Client: What stands out at this site on the thiol:disulfide interchange protein from Pseudomonadota?

Consultant: An arginine in a target loop, which several side chains of the starting minibinder surround. Every structure and outcome here is computed, with no experimental check.

Client: The target is: MRFLIIFIFLTTNVIANDLSEIKNVVIHKEPKLYDNVIFLDKKDKRINLNEFNGNLILLNFWATWCEPCKEEMPSLDRLQINKDLSNLKIFLINISKESINKIDSFFDDLNIKNLEPYFDAPTTLAKTFGLRGVPTSILIDKDGNEFARIIGSIDFDDENFIGWLKAYN

The 73-residue starting binder is: MTFEERLKKFKSELKYYYKKNGGYIQAKFNGFAFPFFGEDDDFDEFDEAFEDITEDEFEIELKALQAFIKENQ

Structure prediction before any mutation:
Amino acid sequence: MRFLIIFIFLTTNVIANDLSEIKNVVIHKEPKLYDNVIFLDKKDKRINLNEFNGNLILLNFWATWCEPCKEEMPSLDRLQINKDLSNLKIFLINISKESINKIDSFFDDLNIKNLEPYFDAPTTLAKTFGLRGVPTSILIDKDGNEFARIIGSIDFDDENFIGWLKAYN
Amino acid sequence: MTFEERLKKFKSELKYYYKKNGGYIQAKFNGFAFPFFGEDDDFDEFDEAFEDITEDEFEIELKALQAFIKENQ
């Protein structure tokens, strides 16, 4: 009886944050800090990521030629307006030198309503974050530390993922 | 094999398939695409991209390459 009670208490905390069904999430043992993370909006305005300290941040690196990026993006659009993640800010960062018209058509075809395109041009953040492919999503906590990354596509409607992410909201 | 030996083998296989397929590899499993790492035979930028790869990242990316190879046998 006593050991079972102690065991249940410990396992419920572990089980509540279990992502074992989503194999392509890497949770860092130690948070990673990056200085001077800068990208561009559609108007070539420089955005410094530290302007968003205090938010839960998801940086999604993508391109229009990337079919798995296209497949997951509608779920990212829905995630941005999830009421349980009111502190979440998603940045869709294009890694190619693609035209604004091509990107606008891509967003229209997918009916993206809640997200804006951003740009890593010239390609700097791909080297900063050590990106080897797309899609890659970088998760940054309210203190500006990367605590996890997602290598490849997932369904961002997944209830276990959302439940885990809420702890960082 | 050690992690370093496995990584070296993986990098060699990735370079081979990259050149064979015109600089683009996309696996259907895990939905991960490897972008072009350079315009010519200079792979210095390629090696830089792997300097800080973790074992957890490596296992995911290895599975993506293995899936691509299997899909294109």

How do they meet?

Consultant: The binder's second strand pairs with the target backbone at V134, and its second and third helices gather around that arginine, R132.

Client: What happens with G to T at position 31 and F to Y at position 37?

Consultant: The candidate ranks about the same, so the starting design stays the reference. The pose shifts, and binder residue 31 trades its backbone hydrogen bond with target S153 for one with V134, also touching W65. Binder Y37 loses the phenylalanine's contact with target R132.

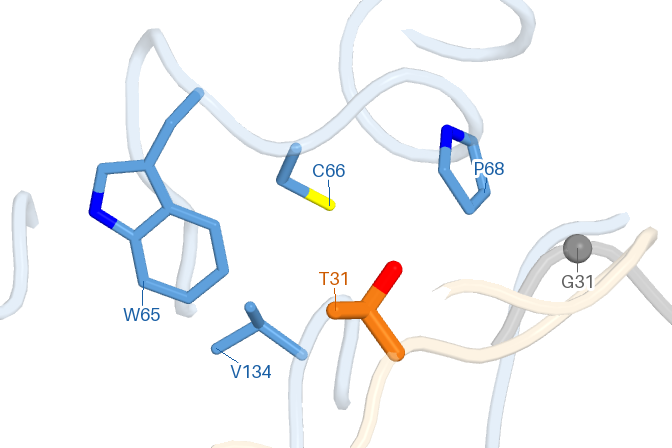
G to T at position 31 near target W65 and V134, with the old binder overlaid on the new pose (old side chain gray, new orange, target blue). In every panel, a dashed line is a polar contact in that particular model; the text goes by what most predictions agree on, which may be fewer bonds.

Client: And E to R at position 45 with E to F at position 48?

Consultant: Computed binding falls sharply, and the binder has no reliable placement. Both glutamates only graze target K127, so direct contacts explain little. Losing negative charge near a lysine may contribute.

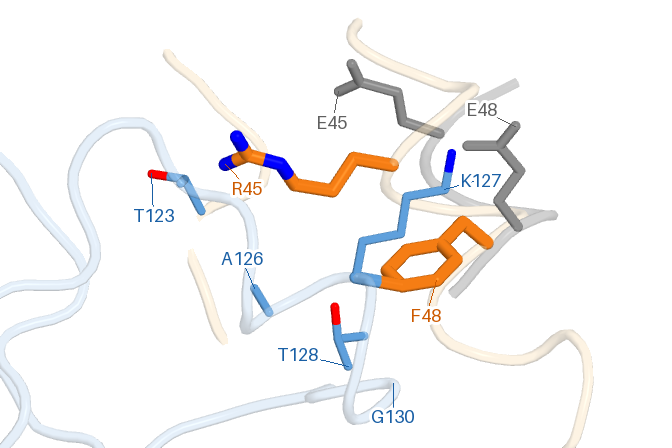
E to R at position 45 and E to F at position 48, near target A126 and K127.

Client: What about F to V at position 50 and I to N at position 60?

Consultant: It ranks far worse, with no convincing pose. Binder F50 rests against target R132, and I60 against N24 and I151. Either mutation could cost nonpolar contact.

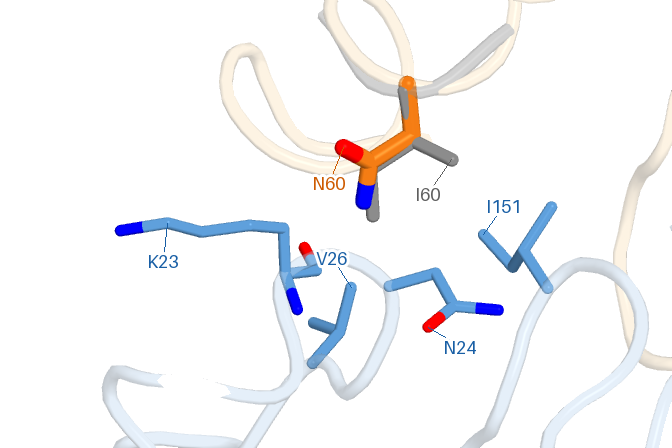
I to N at position 60, overlaid on the earlier pose near target N24 and I151.

Client: Take F to W at position 32 and F to E at position 37.

Consultant: This is a poorer predicted binder. Binder F32 fills a patch formed by target G133, V134, I151 and G152, whereas the tryptophan, perhaps too bulky, only brushes R132 and G133. Binder E37 makes no lasting contact, so either could be responsible.

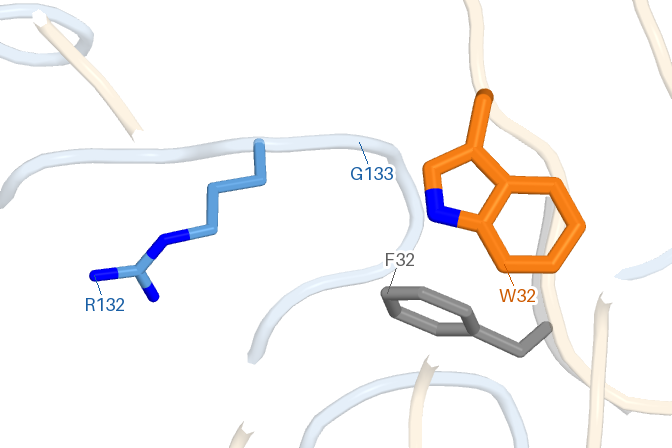
F to W at position 32 near target R132 and G133, with the old binder overlaid on the new pose.

Client: Suppose we make F to E at position 32 and E to A at position 57.

Consultant: By the model, it is much less likely to bind, and its placement is uncertain. The pair brings charge to that nonpolar patch and removes binder E57's salt bridges with target R132 and R149. Both are plausible penalties.

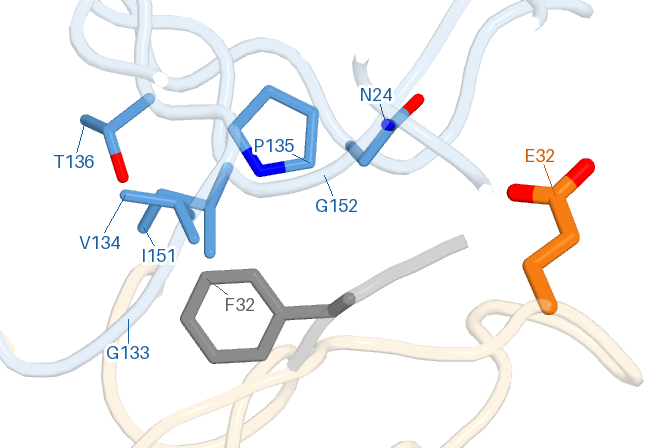
F to E at position 32, overlaid on the earlier pose near target V134, I151 and G152.

Client: How about F to L at position 32 and E to D at position 48?

Consultant: Computed binding holds level, and the reference stays. Leucine covers the same target patch, suggesting that a ring is unnecessary. Binder D48 remains acidic but loses a faint contact with target K127.

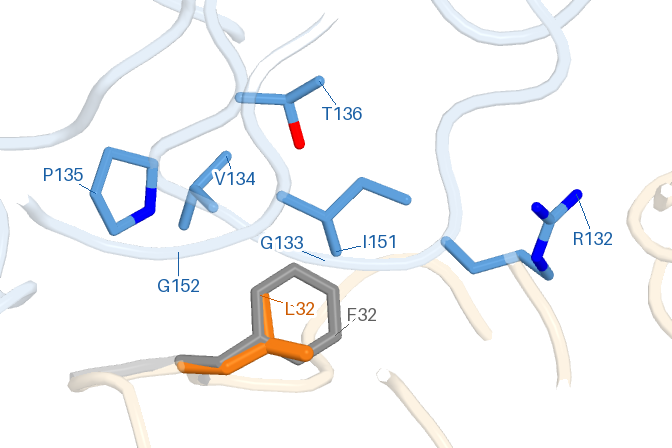
F to L at position 32, beside target G133, V134, I151 and G152.

Client: And F to L at position 50 with E to K at position 57?

Consultant: The candidate is far inferior by the score, without a dependable pose. Lysine replaces a partner of target R132 and R149 with a like charge, which probably repels them. The binder's F50 ring also disappears from beside R132.

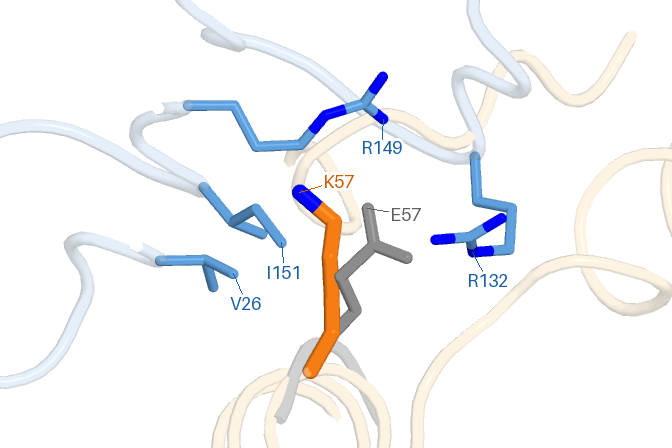
E to K at position 57, overlaid on the earlier pose near target R132 and R149.

Client: What comes of Y to K at position 24 and N to D at position 30?

Consultant: It ranks better and becomes the reference. Binder K24 still lies against target W65, while residue 30 exchanges a backbone hydrogen bond with target S153 for a salt bridge with K23. That charge pair may help, though neither mutation is tested alone.

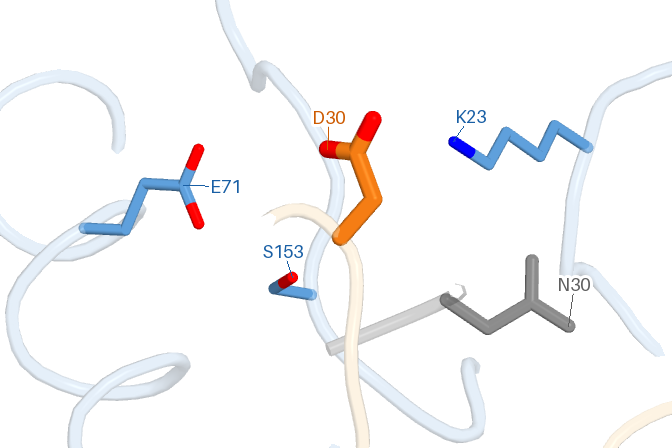
N to D at position 30, near target K23 and S153.

Client: What does P to V at position 35 do?

Consultant: Computed binding goes up, and valine is carried forward. It keeps proline's contacts with target W65 and G133, adds I95, and forms a backbone hydrogen bond with R132. Unlike proline, valine has a backbone NH to donate, which likely suits strand pairing. Binder F37 also gains target I95, T123 and A126.

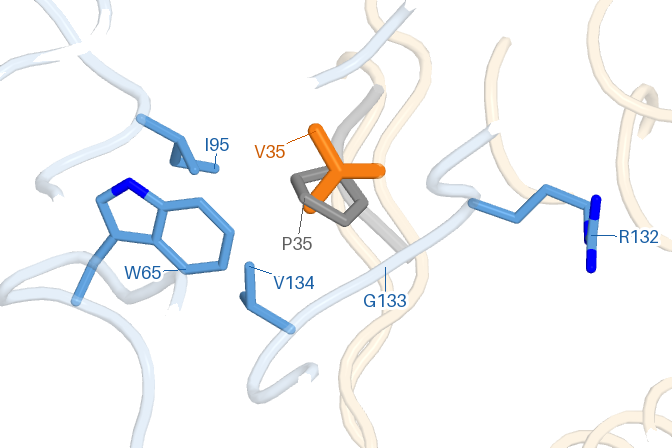
P to V at position 35, among target W65, I95, R132 and G133.

Client: Consider E to T at position 57 and I to Y at position 60.

Consultant: That makes a much poorer predicted binder. Binder Y60 keeps target N24 and I151 and adds G152, but T57 loses the salt bridges with R132 and R149. Their loss is the likelier cause, although tyrosine's bulk may matter too.

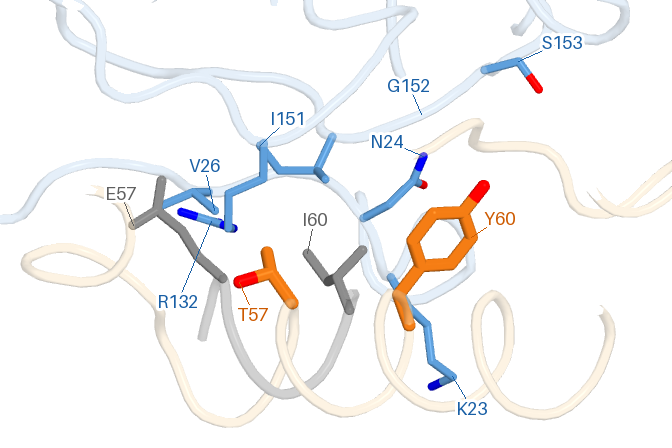
E to T at position 57 and I to Y at position 60, near target N24, V26, R132 and I151.

Client: And I to V at position 60 alone?

Consultant: The ranking is essentially unchanged, so isoleucine stays. Valine touches the same target residues, N24 and I151, so a smaller branched side chain seems sufficient.

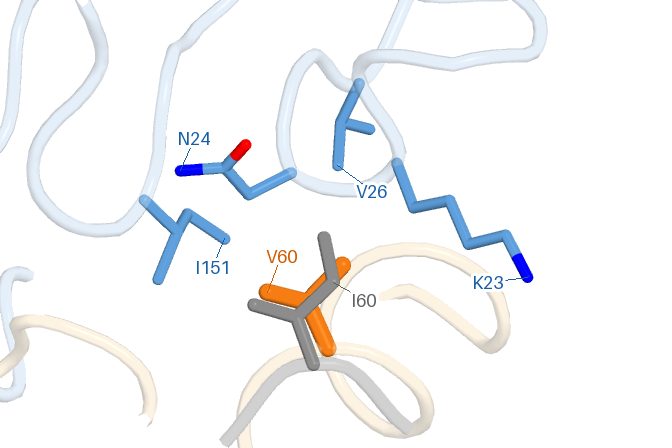
I to V at position 60, beside target N24 and I151.

Client: What about F to A at position 32 and F to I at position 37?

Consultant: This candidate is superior by the score and takes over as the reference. The pose shifts: binder A32 leaves the nonpolar patch for target N24, and A33 switches its backbone bond from target V134 to S153. Binder I37 gives up contacts including target I95 and A126, meets W65 and G133, and bonds to the R132 backbone. The strand appears to slide two residues, so the gain may belong to the whole rearrangement.

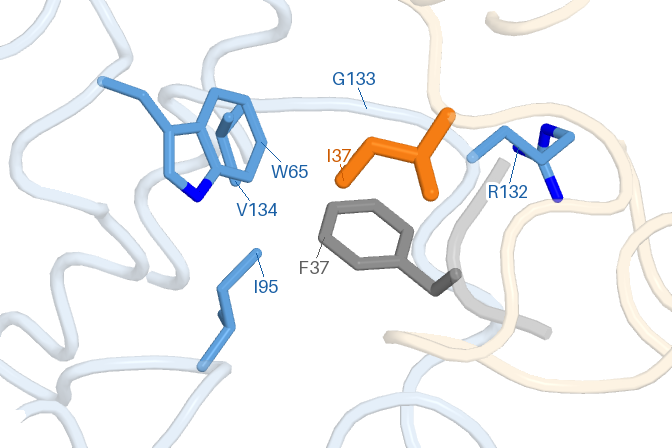
F to I at position 37 near target W65, R132 and G133, with the old binder overlaid on the new pose.

Client: How does A to S at position 33 fare?

Consultant: It is about equally likely to bind, by the model, and alanine stays. Serine preserves the contact with target P68 and the hydrogen bonds to S153, which use the binder's backbone and need no hydroxyl.

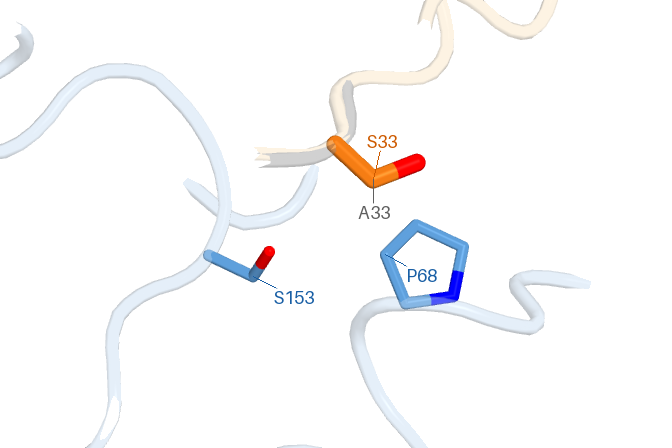
A to S at position 33, beside target P68 and S153.

Client: And F to L at position 43 with I to N at position 53?

Consultant: Computed binding drops steeply, leaving no trustworthy pose. Binder F43 nestles against target I95, A126 and L131, and I53 flanks R132. Shrinking one and making the other polar probably erodes this packing, in unknown shares.

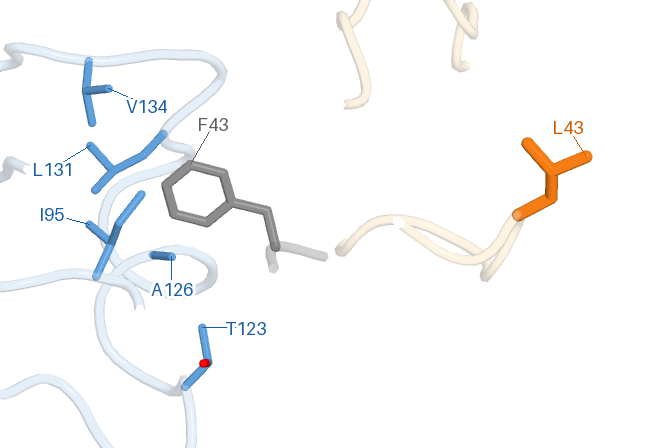
F to L at position 43, overlaid on the earlier pose near target I95, A126 and L131.

Client: What follows from D to N at position 44?

Consultant: The result is a better predicted binder and the new reference. Aspartate hydrogen-bonds to the backbone of target K127, whereas asparagine bonds to those of A126 and L131. Its amide can donate to backbone carbonyls, which may outweigh the salt bridge lost between binder E48 and target K127.

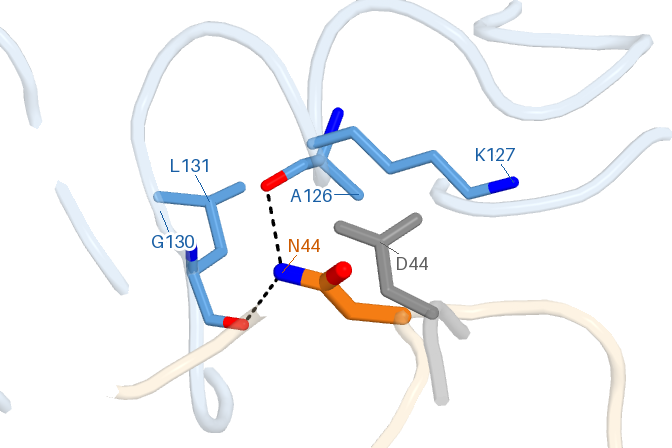
D to N at position 44, near target A126, K127 and L131.

Client: And E to L at position 61?

Consultant: It ranks far worse, and no clear pose emerges. Binder E61 touches target I151 and forms a salt bridge with R132. Leucine cannot pair with that charge, which likely explains the fall.

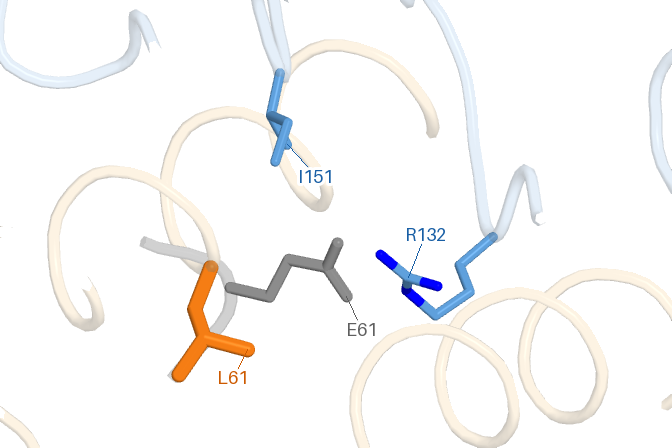
E to L at position 61, overlaid on the earlier pose near target R132 and I151.

Client: Which design is best overall?

Consultant: The one carrying K24, D30, A32, V35, I37 and N44. It ranks far better than the start, with a confidently predicted interface. Its sequence is: MTFEERLKKFKSELKYYYKKNGGKIQAKFDGAAFVFIGEDDDFNEFDEAFEDITEDEFEIELKALQAFIKENQ

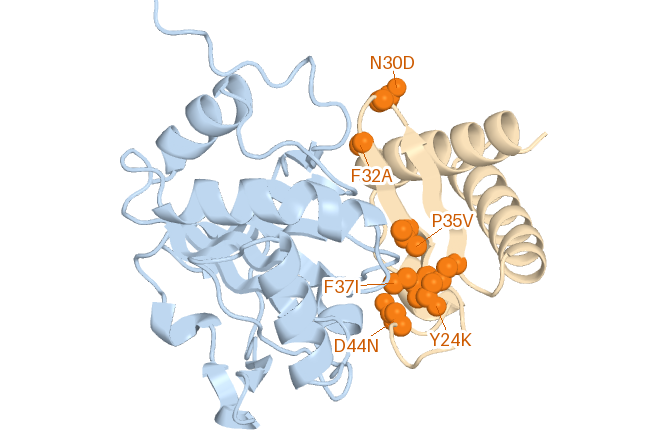
The final complex, with the target pale blue, the binder pale orange and the side chains that differ from the start as orange spheres.

Client: So what does this target want?

Consultant: The predictions favor a binder strand whose positions 33, 35 and 37 pair with the backbone of target S153, V134 and R132. They favor small A or S at 33, branched V35 and I37 against target W65, and a hydrophobic residue in the patch by target V134 and I151, where binder F34 now takes F32's place.

Around target R132, they favor acidic binder residues at 57 and 61, with nonpolar F50 and I53 alongside. Binder F43 covers target I95 and L131, an amide at 44 suits the nearby backbone, and I or V at 60 fits against target I151.

They disfavor proline at 35 and leucine at 61. On weaker evidence from paired mutations, they also disfavor removing the acid at 57, replacing both acids near target K127, putting charge or excess bulk in the nonpolar patch, and shrinking or making polar the binder's 43, 50 and 53.